A tyrosine on one strand of the target lies at the heart of this site, offering a ring to pack against and a hydroxyl for hydrogen bonding. The target is a ricin B lectin domain-containing protein from Actinoplanes, and the binder is a nanobody. Every structure and outcome here is computed, not measured.

Target sequence: MPRLPRVLAALVAGTTAFAPVPAPPPLHQGRVFTKADDTRCLTGGAVGALLSVRACDDQTPGQRWYQASTGALYNGLNCIRAEGALVRVAACNGGDPAQDWWFIEEIRSGRYGPCLTDEGDGTVRLQPCTWTLNQKWISSS

Starting nanobody: QVQLVESGGGLVQVGGSLRLSCVVSGSISSLYIIGWYRQAPGKRREMVADIHFEDATFYAGSVKGRFTISRDNAKKTSYLQMNNVKPEDTGVYYCRLYTDGDYWGQGTQVTVSS

The two are predicted to dock like this:
Amino acid sequence: MPRLPRVLAALVAGTTAFAPVPAPPPLHQGRVFTKADDTRCLTGGAVGALLSVRACDDQTPGQRWYQASTGALYNGLNCIRAEGALVRVAACNGGDPAQDWWFIEEIRSGRYGPCLTDEGDGTVRLQPCTWTLNQKWISSS
Amino acid sequence: QVQLVESGGGLVQVGGSLRLSCVVSGSISSLYIIGWYRQAPGKRREMVADIHFEDATFYAGSVKGRFTISRDNAKKTSYLQMNNVKPEDTGVYYCRLYTDGDYWGQGTQVTVSS
Repeated sequence: MPRLPRVLAALVAGTTAFAPVPAPPPLHQGRVFTKADDTRCLTGGAVGALLSVRACDDQTPGQRWYQASTGALYNGLNCIRAEGALVRVAACNGGDPAQDWWFIEEIRSGRYGPCLTDEGDGTVRLQPCTWTLNQKWISSS
Repeated sequence: QVQLVESGGGLVQVGGSLRLSCVVSGSISSLYIIGWYRQAPGKRREMVADIHFEDATFYAGSVKGRFTISRDNAKKTSYLQMNNVKPEDTGVYYCRLYTDGDYWGQGTQVTVSS
């Protein structure tokens, strides 16, 4: 499930007054790759693009991932959407359960759904969760 | 009309620090990415760092651990803190605002000298 909205923490040094609460750090950010292969990065792009893995390149905008404290997973200003076993970049829609991603180590479509899988051939698909390294993702900012 | 103005560039010695500022004026969407790009003579403009409206950040590998991007919403300002600068950090630094439009500042020169 997505996390609750960002909480502002108040901290006031040397007084009783409260400063705004700092936002919690993002859950995941940066490049995303599996534990099986850190040379190929999860890659989105323009709306409609299929999610894929490609050689990591920090100048490729489709390889920039931002997961907010609310749990929303962004590729740039867009989101990703499950479409059966395929995943595509889509305009963000918080009401769309196909855009609800659970990213601990696996990236699941929903809390109990299938796992994002690096297929080894540049494609990415949702598969039954097997807890293999090609389904265990790391973010590195 | 949206405008971005960079400041804080100048001469800095190798290993030193410099802080760049980008002030955004005009009315913008609450959904944006603001970032810093740089261009050395004869090279392509490259991404350095950006910050998402939800405060997630991304850094180019060449600056990770040395540079920090931040923002102050009240001042509509983004900052790039450059620490432990190297000669390869020399170039023109541009602020970029990506939102429902794509806006660039005029650039500010950073020169790293030994």

Numbering runs sequentially along each chain, not by an antibody scheme. That tyrosine, target Y66, is surrounded by binder I33 from CDR1 and D50, H52 and A56 from CDR2. Nearby, target R64 meets binder Y37, M47, D50 and F58. Each step mutates the best design so far, and all mutations are in the binder.

## Step 1: E54->D and A56->I

E54->D with A56->I is expected to weaken binding greatly. In CDR2, E54 rests against target A68, and A56 against target P26 and Y66. The variant has no reliable modelled pose. Isoleucine may crowd the alanine's niche, but its effect cannot be separated from shortening the acid. Neither mutation is kept.

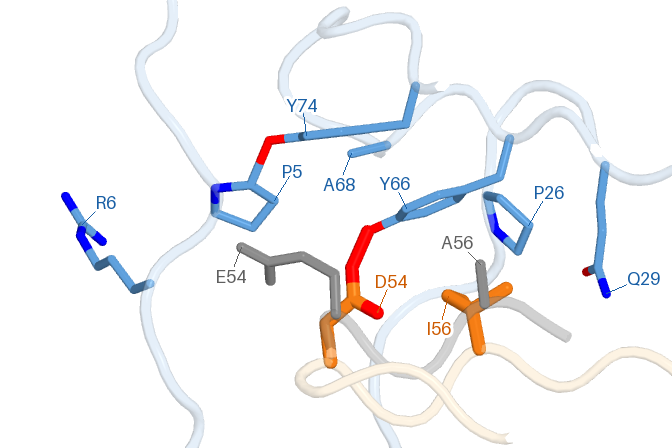
E54->D and A56->I near target P26, Y66 and A68, with old side chains gray, new ones orange and target residues blue. Each close-up shows one of several predicted models, with close polar atoms joined by dashes; the description keeps to bonds found in a majority of the models.

## Step 2: F58->L and Y59->F

For F58->L with Y59->F, predicted binding heads sharply downward. Binder F58 lies against target G30, R31, D58 and R64, while its CDR2 neighbor Y59 has no consistent partner. The variant cannot be placed with confidence and is dropped. Losing the broad ring at 58 is a plausible, unproven cause.

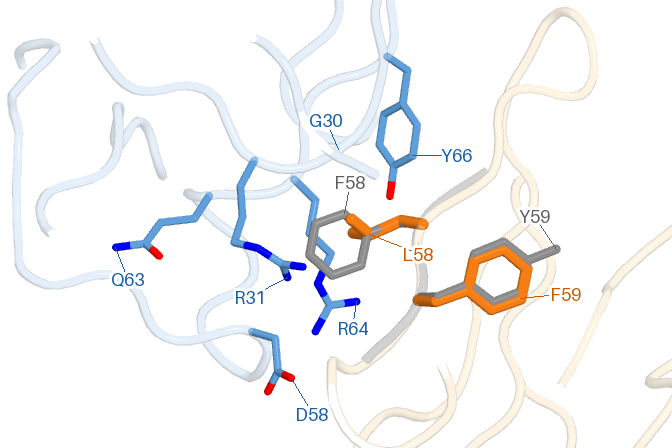
F58->L and Y59->F, laid onto the earlier pose, near target R31, D58 and R64.

## Step 3: E54->T and T57->V

Next come E54->T and T57->V, giving a tighter predicted binder than the best design so far. T54 keeps the contact with target A68 and adds Y74, whose ring may suit a compact, uncharged neighbor. V57 preserves the backbone hydrogen bond to target Q29.

Binder Y59 gains backbone hydrogen bonds to target R31 and S141, while binder K64 loses its bond to the S141 backbone. Both mutations carry forward and share the credit.

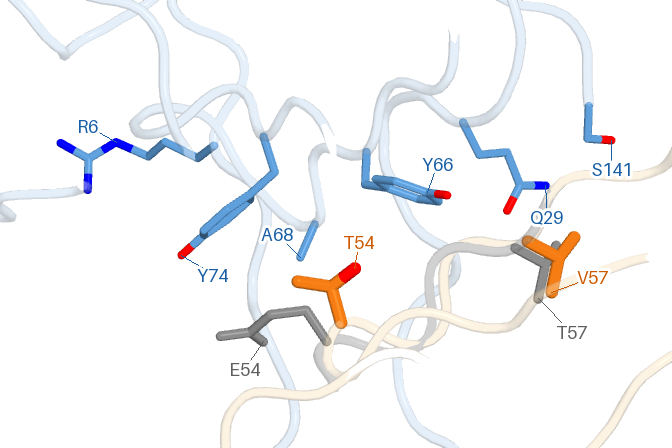
E54->T and T57->V near target Q29, A68, Y74 and S141.

## Step 4: H52->Y and A56->I

H52->Y with A56->I is expected to reduce binding substantially. H52 fits against target Y66 and Y74 and hydrogen bonds to the G76 backbone, while binder A56 touches target P26, Q29 and Y66. Enlarging both may overfill the space around Y66, though no dependable pose emerges to show it. Both are discarded.

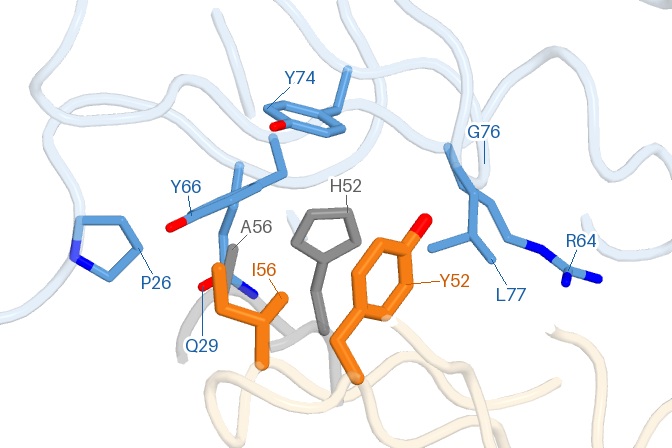
H52->Y and A56->I near target P26, Y66, Y74 and G76.

## Step 5: A56->T and F58->Y

With A56->T and F58->Y, predicted binding falls steeply. Each adds a hydroxyl at a packed position, 56 against target Y66 and 58 against target R31 and R64. Burying a hydroxyl without a partner is costly, which might apply here, but the variant's placement is uncertain. Neither is retained.

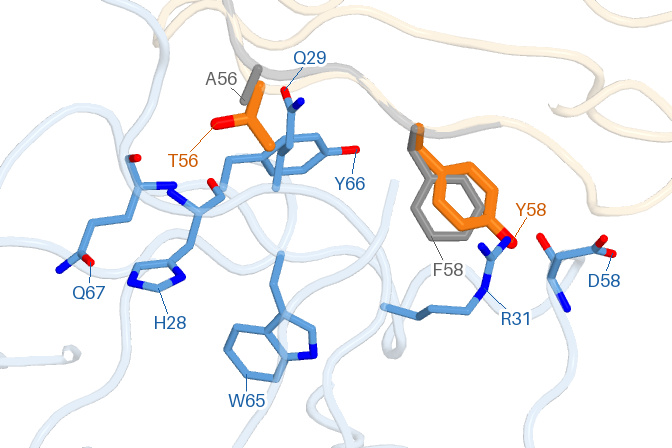
A56->T and F58->Y, laid onto the earlier pose, near target Q29, R31, D58 and Y66.

## Step 6: H52->P and F53->P

The pair H52->P and F53->P yields a far looser predicted binder. It removes the histidine that bonds to target G76 and the phenyl ring that covers target Y74 and L77. Consecutive prolines may also distort CDR2. No trustworthy pose results, and the pair is dropped.

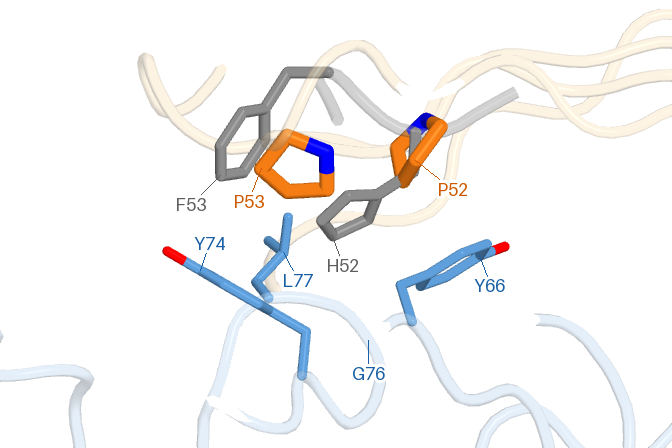
H52->P and F53->P near target Y66, Y74, G76 and L77.

## Step 7: L31->K and Y98->T

L31->K with Y98->T is expected to improve binding. In CDR1, L31 only grazes target L77, and K31 brushes both Y74 and L77. In CDR3, Y98 leans on target L77, which the smaller T98 scarcely reaches. These contacts do not explain the gain, and neither mutation is isolated. Both carry forward.

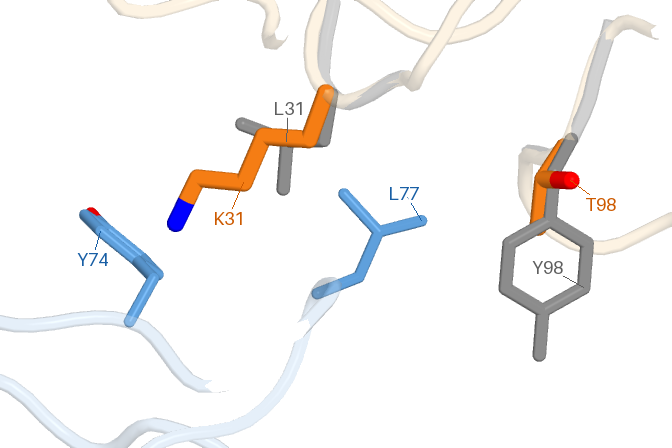
L31->K and Y98->T near target Y74 and L77.

## Step 8: D50->S

For D50->S, the predicted direction is strongly downward. D50 hydrogen bonds to target Y66 and sits against it, whereas serine makes only glancing contact. Binder Y59 also loses its backbone bond with target S141, as binder K64 regains its own bond there. This single mutation suggests that aspartate's reach and hydrogen-bond acceptors suit the tyrosine. D50 stays.

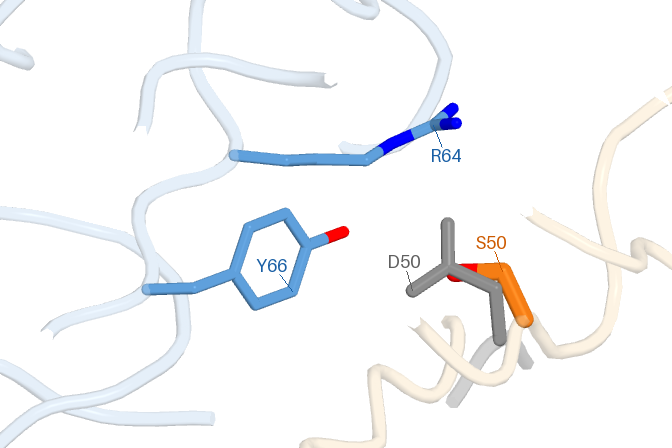
D50->S near target R64 and Y66.

## Step 9: H52->V and T54->W

Here the mutations are H52->V and T54->W, and the result is predicted to bind much more loosely. Valine cannot reproduce histidine's side-chain bond to target G76, and tryptophan may be too bulky where threonine meets target A68 and Y74. Without a reliable pose, either could be responsible. Both are set aside.

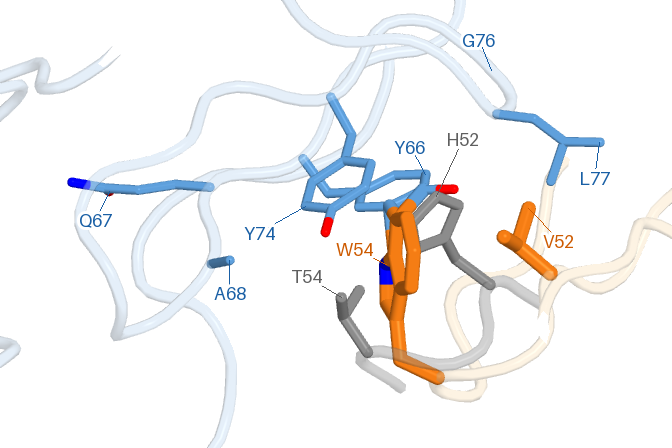
H52->V and T54->W near target Y66, A68, Y74 and G76.

## Step 10: H52->L

H52->L alone is expected to weaken binding severely. Leucine is roughly histidine's size, yet the variant finds no convincing pose. The likely lesson is that this position needs a flat ring against target Y66 and Y74, a donor for the G76 backbone, or both. H52 stays.

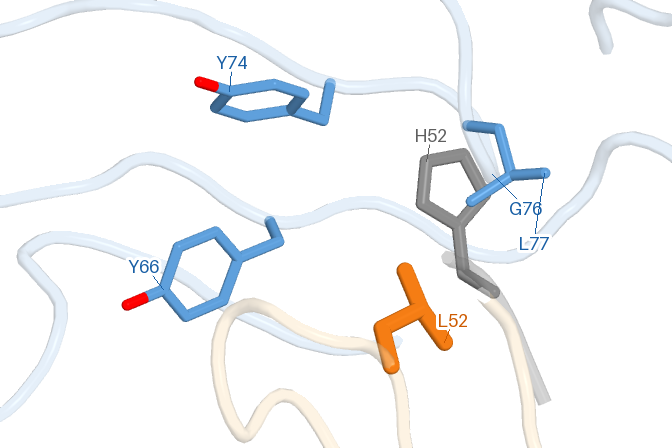
H52->L near target Y66, Y74, G76 and L77.

## Step 11: H52->W and F58->R

Under H52->W and F58->R, predicted binding drops a long way. Tryptophan adds bulk beside target Y66 and Y74, and arginine brings positive charge where phenylalanine lies against target R31 and R64. Crowding and repulsion are plausible, but the new contacts cannot be modelled confidently. Neither mutation is kept.

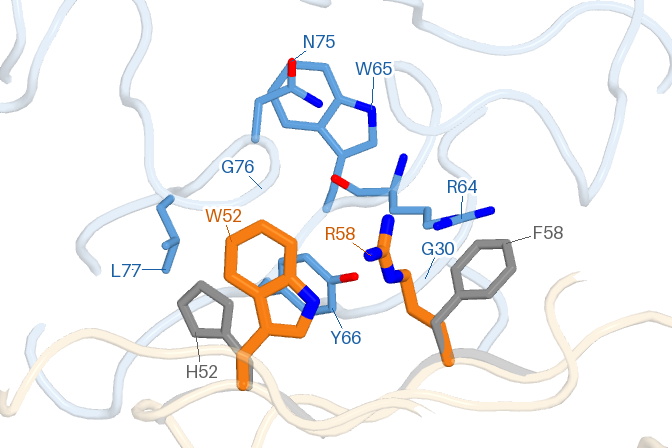
H52->W and F58->R, laid onto the earlier pose, near target G30, R64, Y66 and G76.

## Step 12: Y59->R

The mutation under test is Y59->R, and it gives a tighter predicted binder than the best design so far. R59 retains backbone hydrogen bonds to target R31 and S141, and trades tyrosine's packing for a hydrogen bond to the S141 backbone. Binder V57 gains a backbone bond to S141, and binder F58 now reaches target Y66. Since S141 ends the target chain, a long, positive donor may suit it. R59 carries forward.

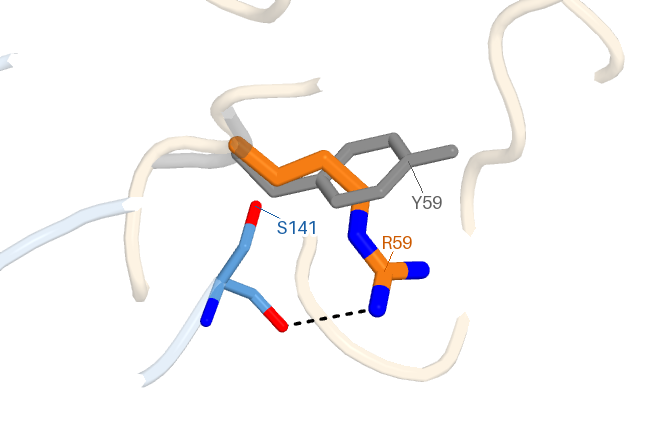
Y59->R near target S141.

## Step 13: D55->E and A56->F

D55->E with A56->F is expected to weaken binding markedly. D55 skims target P26 and Q29, while E55 has no lasting contact. F56 keeps target Y66, leaves P26 and spreads onto Q29, G30 and S141.

Binder D50 gains a salt bridge with target R64, and binder K64 a bond to the S141 backbone. However, D50 loses its hydrogen bond to target Y66, and binder V57 its backbone bonds to target Q29 and S141. The added bulk may displace these bonds. The pair is rejected.

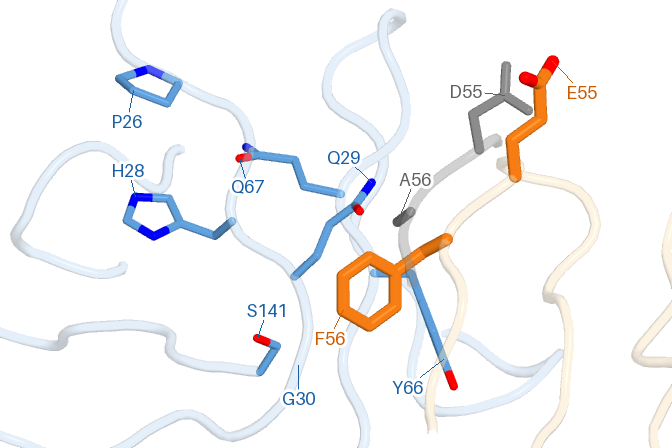
D55->E and A56->F near target P26, Q29, G30, Y66 and S141.

## Step 14: H52->W and F53->L

For H52->W with F53->L, modelled binding turns sharply downward. W52 spreads across target R64, Y66, Y74, N75 and G76 but lacks histidine's bond to G76. L53 gives up the hold on target Y74 and L77.

The pose shifts: binder T54 moves from target A68 and Y74 to Y66, and binder D50 trades its Y66 bond for a salt bridge with target R64. Wider packing apparently cannot replace the earlier fit. Neither mutation is kept.

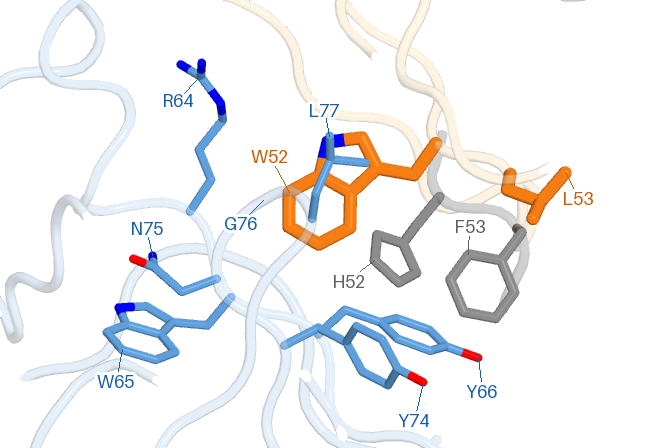
H52->W and F53->L near target R64, Y66, Y74, G76 and L77.

## Step 15: T54->E and R59->Y

Restoring two starting residues, T54->E and R59->Y, produces a much looser predicted binder. Where T54 sits against target A68 and Y74, E54 only grazes them and P26. Y59 keeps the backbone bond to target R31 but loses the bonds to S141.

Binder V57 also loses its S141 bond and binder F58 its Y66 contact, although binder D50 regains the salt bridge with target R64. Step 12 suggests that removing arginine explains part of the loss, and glutamate may add to it. T54 and R59 stay.

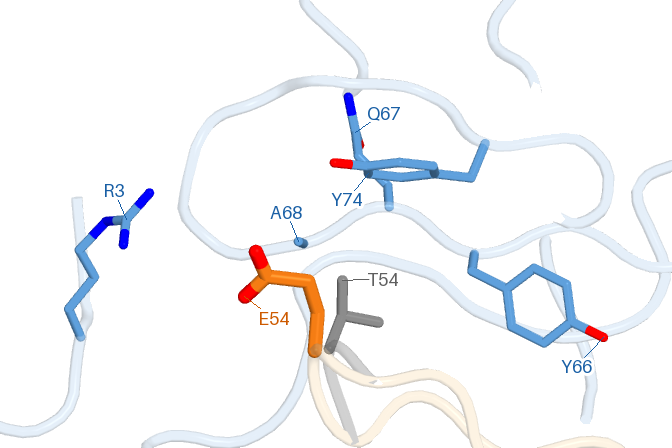
T54->E near target Y66, A68 and Y74.

## What the target wants

The best design overall carries L31->K, E54->T, T57->V, Y59->R and Y98->T. Its interface is modelled with confidence, and it is predicted to bind far better than the start.

Final nanobody: QVQLVESGGGLVQVGGSLRLSCVVSGSISSKYIIGWYRQAPGKRREMVADIHFTDAVFRAGSVKGRFTISRDNAKKTSYLQMNNVKPEDTGVYYCRLTTDGDYWGQGTQVTVSS

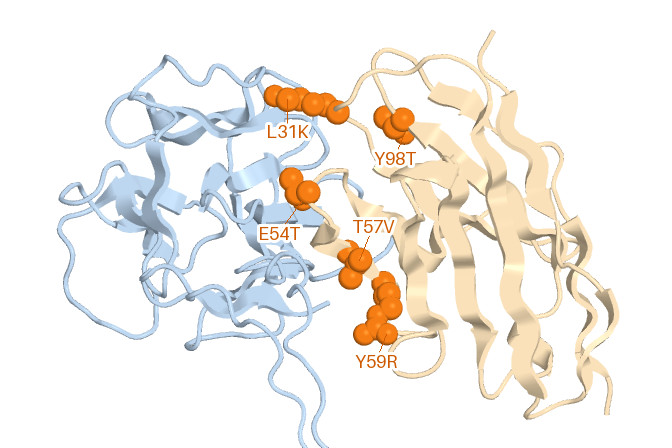
The whole final complex, with the target pale blue, the binder pale orange and side chains that differ from the start as orange spheres.

The predictions favor an interface carried by CDR2 around target Y66. Single mutations support aspartate at binder position 50 for bonding to Y66, histidine at 52 for fitting against target Y66 and Y74 while bonding to G76, and arginine at 59 for engaging target S141.

Paired mutations, which are weaker evidence, favor phenylalanine at binder positions 53 and 58, a compact threonine at 54, a small alanine at 56, and valine at 57 with its backbone bonds intact. Binder K31 and T98 are favored together, without a clear structural reason.

The predictions argue against replacing binder H52, shortening D50, enlarging A56 or disturbing either phenylalanine. They also discourage chasing extra packing or the salt bridge with target R64 at the expense of CDR2's hydrogen bonds.